Designing a minibinder for a Peptidase M15C domain-containing protein

Target sequence (possibly one domain of the protein): MINSRKIDDLLPVVQDKARKFLELCHENDIDILITSTYRDAESQNALYAQGRTQPGKIVTNAKAGESWHNHRCAFDVVPIVNGKACWDTKNPVWQTIGSLGKEAGLEWAGDWKRFKEFPHFQYTGGKTLAQLRNGERVA

Starting binder, 89 residues: QTLAERAREALQAQANGEDDMTQMDLVQKLAELLEDAGVEVDPEALALVVSDERDKQLADEPVRPNPSERTLENFVTEMVAFVELLAEQ

Predicted structure:
Amino acid sequence: MINSRKIDDLLPVVQDKARKFLELCHENDIDILITSTYRDAESQNALYAQGRTQPGKIVTNAKAGESWHNHRCAFDVVPIVNGKACWDTKNPVWQTIGSLGKEAGLEWAGDWKRFKEFPHFQYTGGKTLAQLRNGERVA
Amino acid sequence: QTLAERAREALQAQANGEDDMTQMDLVQKLAELLEDAGVEVDPEALALVVSDERDKQLADEPVRPNPSERTLENFVTEMVAFVELLAEQ
Repeated sequence: MINSRKIDDLLPVVQDKARKFLELCHENDIDILITSTYRDAESQNALYAQGRTQPGKIVTNAKAGESWHNHRCAFDVVPIVNGKACWDTKNPVWQTIGSLGKEAGLEWAGDWKRFKEFPHFQYTGGKTLAQLRNGERVA
Repeated sequence: QTLAERAREALQAQANGEDDMTQMDLVQKLAELLEDAGVEVDPEALALVVSDERDKQLADEPVRPNPSERTLENFVTEMVAFVELLAEQ
């Protein structure tokens, strides 16, 4: 299974935006740890089968293609504050990196009215997940 | 209160945006509920499940989700079922 943390596994247009985002954060004295980028479809289905049709514990409820990460268009981060990963979403650094991601041309899930997800950034080119699952391309 | 009822309350609160509750807040609450039930869970793995279920339920929605009440209820129902599956194993 690939649960990549590499920018290189994102679509080229998304790589450009992610690198711009990291640059903007660095210019503001914020280091970013990328915690997830691409999640491989074959490995996702293998994880889904665990505890269902294959031995082991149940670990996921999603099949291949049911995640933005399956389509190389999304990545998760955490800001590093005082040498430590800052998981406290009340820390103002989160709003700062959310704004910098938007400046880089990314959508920030911390802005969503419902299902807020502060670590998650994406670029979908205006496509829905269903459109991508049907073979439409972000760019 | 049952595990299912406690999970439903937390999931509905996050889905409704109550108190600006985030996915991380939800994951922490679910992990605590599961730990109280004797189930150890990796919070990072649970976070992926939450995000994946959201993505699955919102697959036809625009990237700025403002989902219907039915879509929110589907998310909550599927996640409660998943929490119960974790507790049974």

The target site consists mostly of loops. It includes a stretch from K57 to A62, a segment from E66 to W68, a patch around W87, a loop from W112 to P119 that mixes aromatic and charged side chains, and the helical residues L129 and A130.

All structures and binding effects described here are computed, not measured. Each round makes substitutions in the baseline, the best binder so far.

1. Problem: Binder D55, in helix 3, rests against target S67 and W68 and hydrogen-bonds to the W68 backbone. What does D55->E do? Solution: Predicted binding is reduced, so the baseline stays. The variant cannot be placed reliably on the target. Since the charge is unchanged, the extra methylene probably pushes the carboxylate out of hydrogen-bonding position.

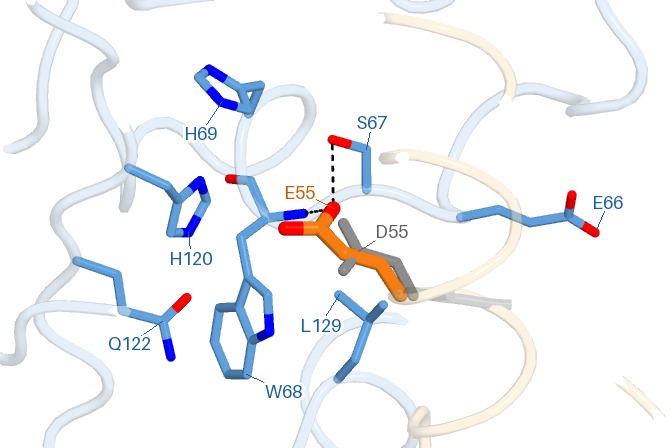
D55->E, with the old side chain in gray, the new one in orange, and target residues including S67 and W68 in blue. Here and below, any dashes link polar atoms that lie close in one sampled model; some don't hold up in repeat predictions, and the text doesn't count them.

2. Problem: Binder L48, in helix 3, only grazes target R39. How does L48->M fare? Solution: It is predicted to be beneficial and enters the baseline. M48 packs against target R39, while binder V63 loses contact with target E107. The flexible, unbranched methionine may reach surface that leucine cannot.

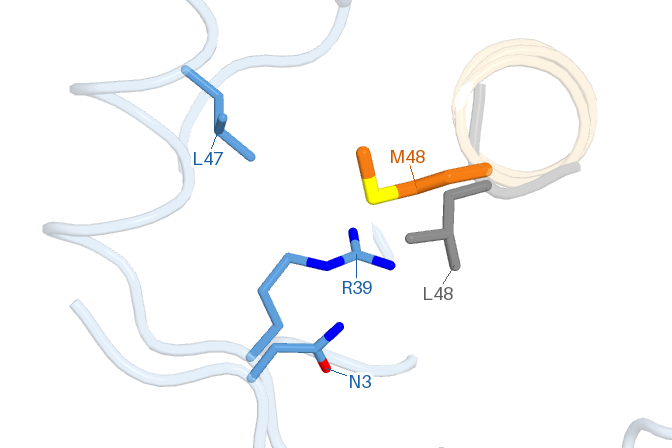
L48->M beside target N3, R39 and L47.

3. Problem: Binder loop residue A59 forms backbone hydrogen bonds with target L129 and A130 and nestles against L129. Binder L86, in helix 4, brushes target I58. What follows from A59->L + L86->F? Solution: The predicted loss is large, and neither is kept. No dependable complex emerges. Leucine may be too bulky where the backbones meet, though either substitution could be responsible.

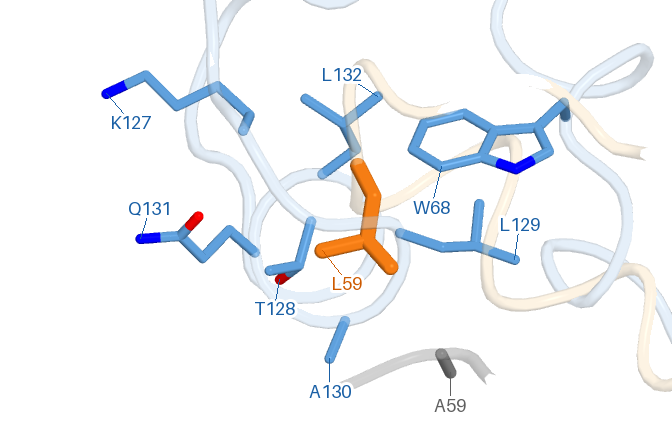
A59->L laid onto the baseline's pose, near target W68, L129 and A130.

4. Problem: Binder T22, in a loop, touches target F118, and binder L58, in helix 3, touches target F115. What is the effect of T22->V + L58->A? Solution: Predicted binding is essentially unchanged, and the baseline stands. V22 contacts both target T89 and F118, and binder P65 gains a backbone hydrogen bond with target K113. However, binder positions 58 and 15 lose their contact with target F115. The gains and losses may cancel.

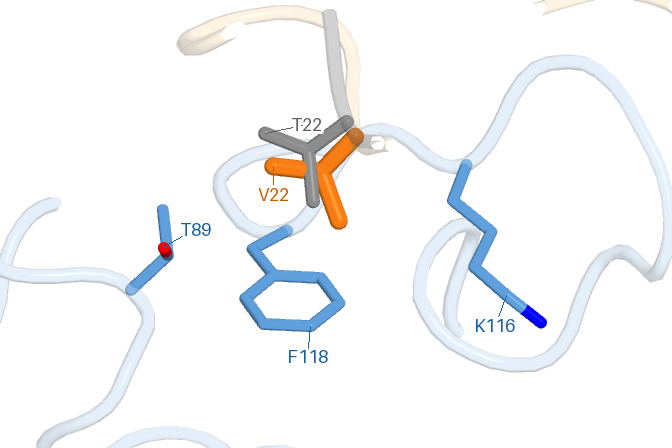
T22->V among target T89, K116 and F118.

5. Problem: Binder F75, in helix 4, lies against target F115. The binder's terminal Q89 touches target K57 and I58 and hydrogen-bonds to the I58 backbone. How does F75->H + Q89->N compare? Solution: The variant is a poorer predicted binder and is dropped. H75 still meets target F115, but N89 has no lasting contact. Asparagine's shorter reach, histidine's greater polarity, or both may outweigh a new hydrogen bond from binder D52 to target T60.

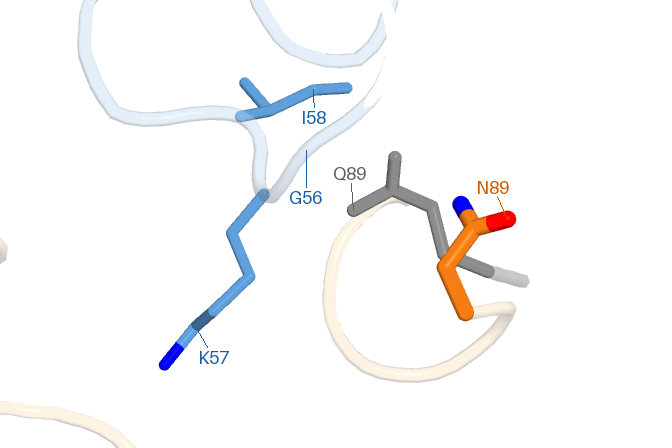
Q89->N next to target G56, K57 and I58.

6. Problem: Binder A59 pairs its backbone with target L129 and A130, and binder F75 contacts target F115. What happens with A59->L + F75->W? Solution: The pair is predicted to be strongly deleterious and is discarded. Its position on the target is uncertain. Sharing A59->L with round 3 makes crowding there a plausible cause, although that substitution is not tested alone.

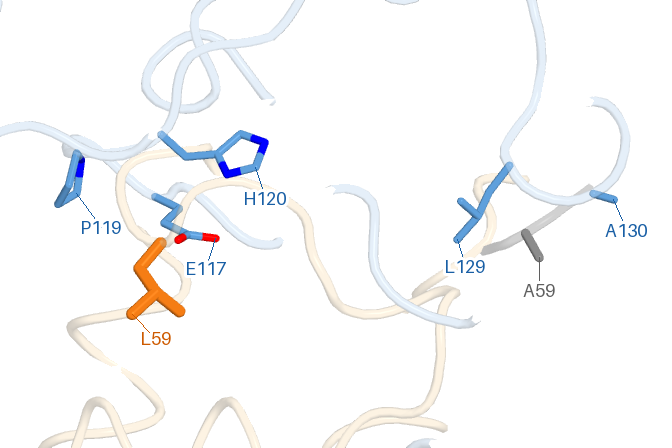
A59->L overlaid on the baseline's pose, with target H120, L129 and A130.

7. Problem: Binder loop residue P67 leans on target R114. What does P67->F bring? Solution: Predicted binding is greatly reduced, so proline stays. F67 touches target R114 and F115, and binder D52 gains a hydrogen bond to target Q44, while binder L58 loses target F115. These contacts do not readily explain so large a drop. Proline's rigidity may be needed to shape the loop.

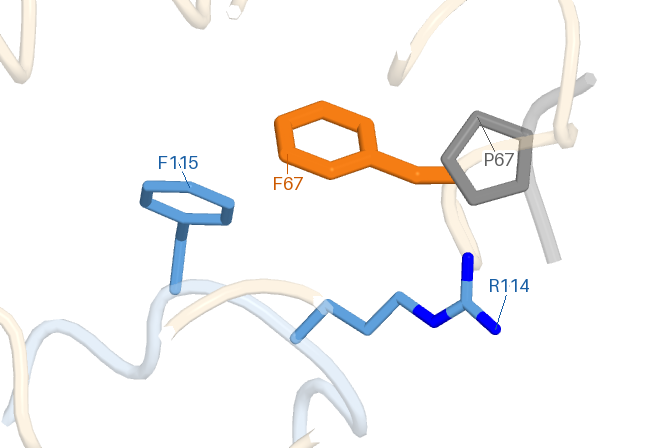
P67->F alongside target R114 and F115.

8. Problem: Binder D55 sits against target S67 and W68, hydrogen-bonded to the latter's backbone. How does D55->G turn out? Solution: The variant is a much poorer predicted binder and is set aside. No trustworthy binding arrangement is found. Glycine removes the carboxylate and tends to loosen helices. Together with round 1, this suggests that both the acidic group and its reach matter.

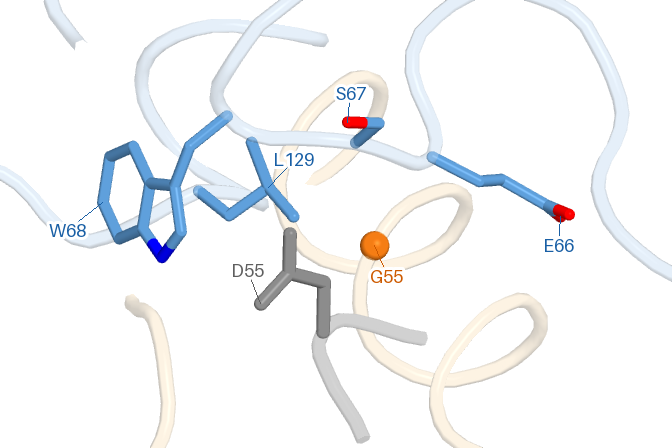
D55->G placed on the baseline's pose, near target E66, S67 and W68.

9. Problem: Binder loop residue R64 lies along target W112. What comes of R64->W? Solution: It is predicted to be neutral and is not adopted. W64 touches target W112 and K113. Elsewhere, the binder gains hydrogen bonds to target R114 and K57 but loses some packing against target F115 and T60. The indole seems to redistribute contacts without net benefit.

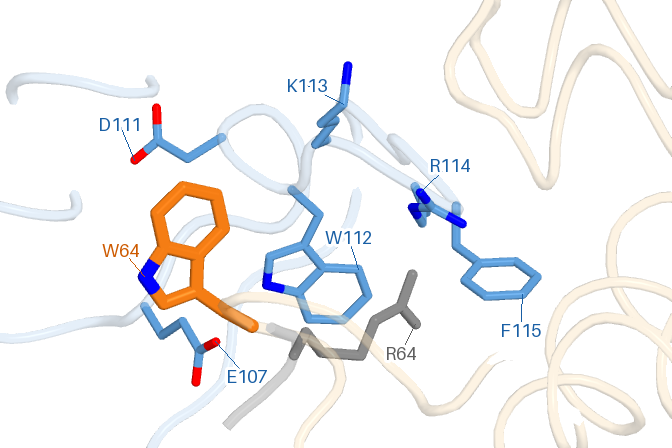
R64->W with target D111, W112 and K113.

10. Problem: Binder Q23, in helix 2, shares a backbone hydrogen bond with target K116 and touches target E117. Binder F82, in helix 4, covers target I58 through N61. What does Q23->R + F82->R do? Solution: A large predicted loss leaves the baseline as it is. The modelled complex is too uncertain to give contacts. Replacing a ring with a charge beside target I58 and V59 may be costly, but R23 could also contribute.

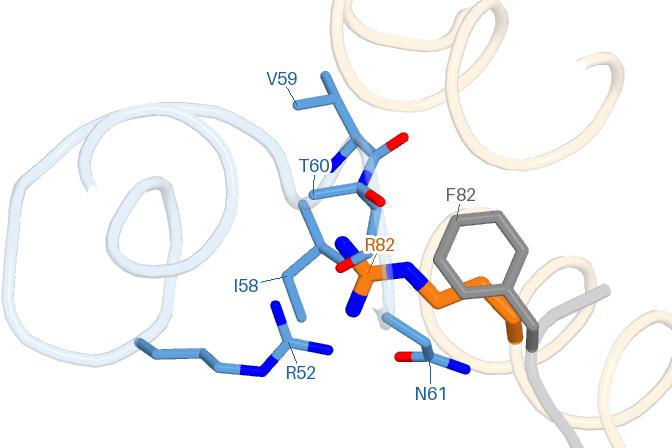
F82->R superimposed on the baseline's pose, beside target I58, V59, T60 and N61.

11. Problem: Binder loop residue G17 makes only glancing contact with target K113, while binder M48 rests on target R39. How does G17->A + M48->F perform? Solution: Predicted binding is sharply reduced, and both are rejected. The variant has no reliable placement. A rigid ring may not fit where methionine does, or the loop may need glycine's flexibility.

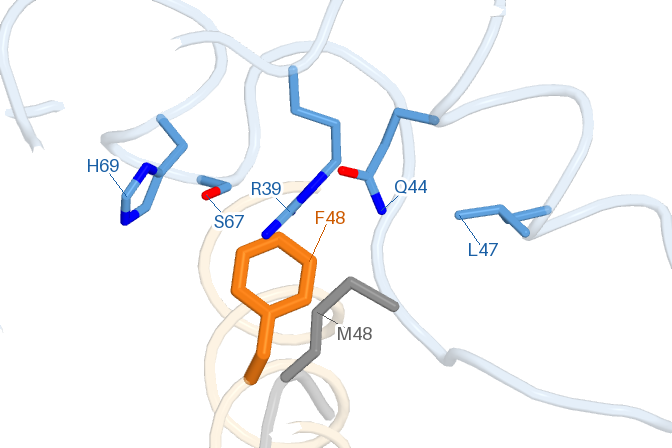
M48->F laid onto the baseline's pose, among target R39, Q44 and L47.

12. Problem: Binder Q14, in helix 1, contacts target F115. What is the result of Q14->Y? Solution: The variant is a better predicted binder and becomes the baseline. Y14 keeps that contact and hydrogen-bonds to the backbone of target F115 and K116. The backbone of binder G17 also bonds to target K113. Tyrosine probably suits this loop by offering both a ring for packing and a hydroxyl for exposed backbone groups.

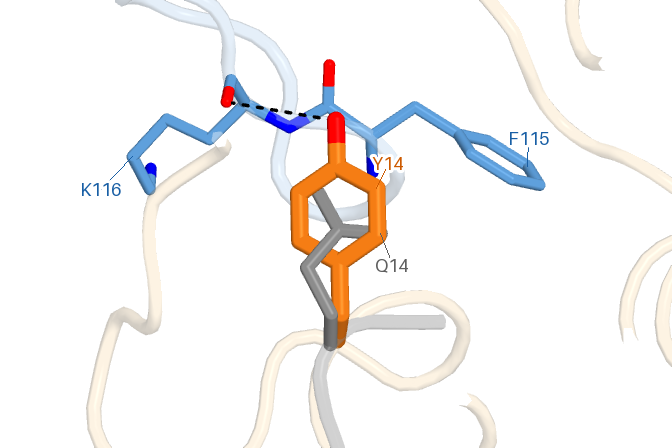
Q14->Y next to target F115 and K116.

13. Problem: Binder A47, in helix 3, has no consistent target partner, and binder R64 now hydrogen-bonds to the backbone of target D111. What follows from A47->M + R64->P? Solution: Predicted binding is improved, and both carry forward. M47 reaches target W87, and P64 settles against target W112. Binder D20 gains a salt bridge with target K113 and binder K56 a hydrogen bond to target N61, while binder M48 leaves target R39. Nonpolar packing on either tryptophan could explain the gain.

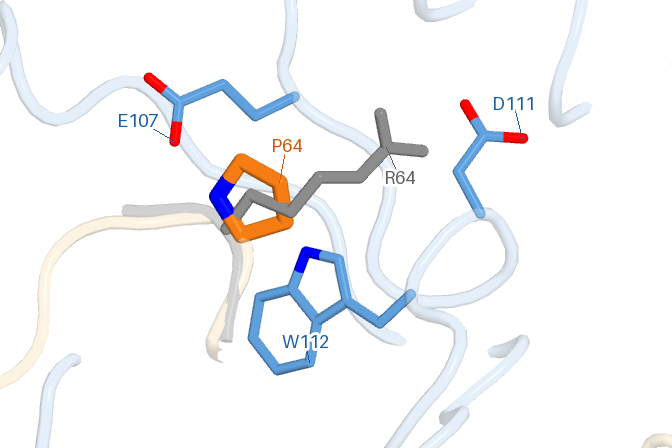
R64->P near target E107, D111 and W112.

14. Problem: In binder helix 3, E44 makes no persistent contact and V49 touches target V59. How does E44->Q + V49->A fare? Solution: The pair is predicted to be beneficial and joins the baseline. Binder Q44 meets target W87, and A49 forms a backbone-to-backbone hydrogen bond with target V59. Binder helix 4 adds packing on target K57, V59 and T60, although the bonds to target K113 disappear. Alanine may let the backbones approach, and a neutral amide may suit the tryptophan, but their effects cannot be separated.

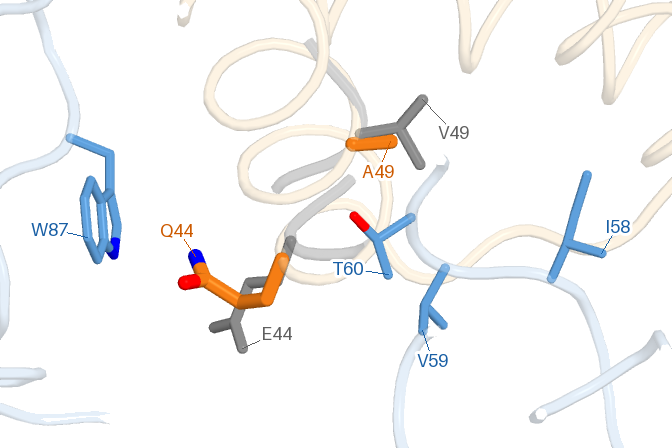
E44->Q + V49->A with target I58, V59, T60 and W87.

15. Problem: Binder A15, in helix 1, abuts target F115, and binder L86 now lies against target K57 and I58. What happens with A15->D + L86->E? Solution: The predicted loss is large, so neither is retained. No convincing bound structure results. Either carboxylate may pay a penalty for shedding water beside a nonpolar target side chain.

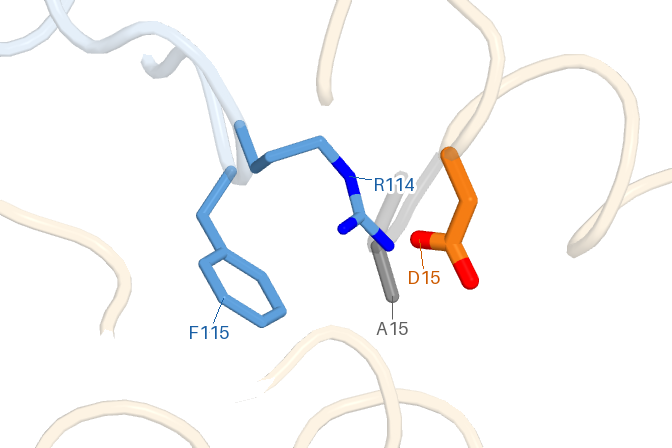
A15->D overlaid on the baseline's pose, beside target R114 and F115.

16. Problem: In binder helix 4, E69 currently lacks a stable target contact, while F82 spans target I58, V59 and T60. What is the effect of E69->D + F82->Y? Solution: The pair is predicted to be neutral, and the baseline holds. D69 also lacks a partner. Y82 touches target I58 and hydrogen-bonds to its backbone, but gives up the other two residues. Binder L86 loses its packing, and binder E40 its hydrogen bond to target K57. The new bond may just offset these losses.

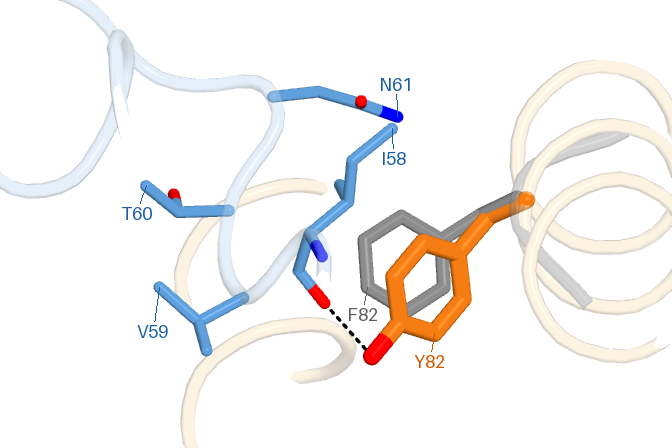
F82->Y alongside target I58, V59, T60 and N61.

The best design comes from round 14 and carries Q14->Y + E44->Q + A47->M + L48->M + V49->A + R64->P. It is a far better predicted binder than the start, and its interface is modelled with confidence.

Final sequence: QTLAERAREALQAYANGEDDMTQMDLVQKLAELLEDAGVEVDPQALMMAVSDERDKQLADEPVPPNPSERTLENFVTEMVAFVELLAEQ

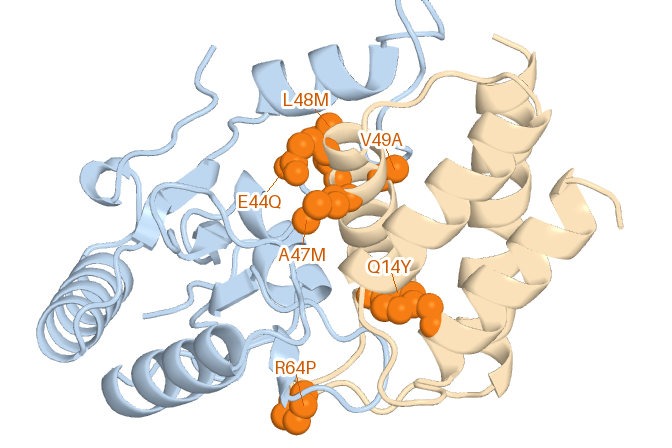
The whole final complex, with the target in pale blue, the binder in pale orange, and side chains that differ from the start as orange spheres.

The predictions favor a binder whose helix 3 supplies well-placed polar groups. Aspartate at 55 is preferred to both glutamate and glycine for meeting the target W68 backbone. Binder D52 and R54 form salt bridges with target R39 and E117, respectively, though neither is tested by substitution. Earlier in that helix, the predictions favor flexible methionine at 48, which ends up against target L47 and V59. Binder Q44 and M47 against target W87, and a small A49 beside target V59, have support only from paired substitutions.

Around target W112 and F115, the favored surface is largely aromatic or nonpolar: binder Y14 with its hydrogen-bonding hydroxyl, A15, F75, and prolines at 64 and 67. Against target I58, binder position 82 accepts phenylalanine or tyrosine, accompanied by L86 and Q89.

The predictions argue directly against lengthening or removing the side chain of binder D55 and against replacing binder P67 with phenylalanine. Less certainly, because the substitutions come in pairs, they disfavor bulk at binder position 59, a rigid ring at 48, and charges at 15, 82 and 86.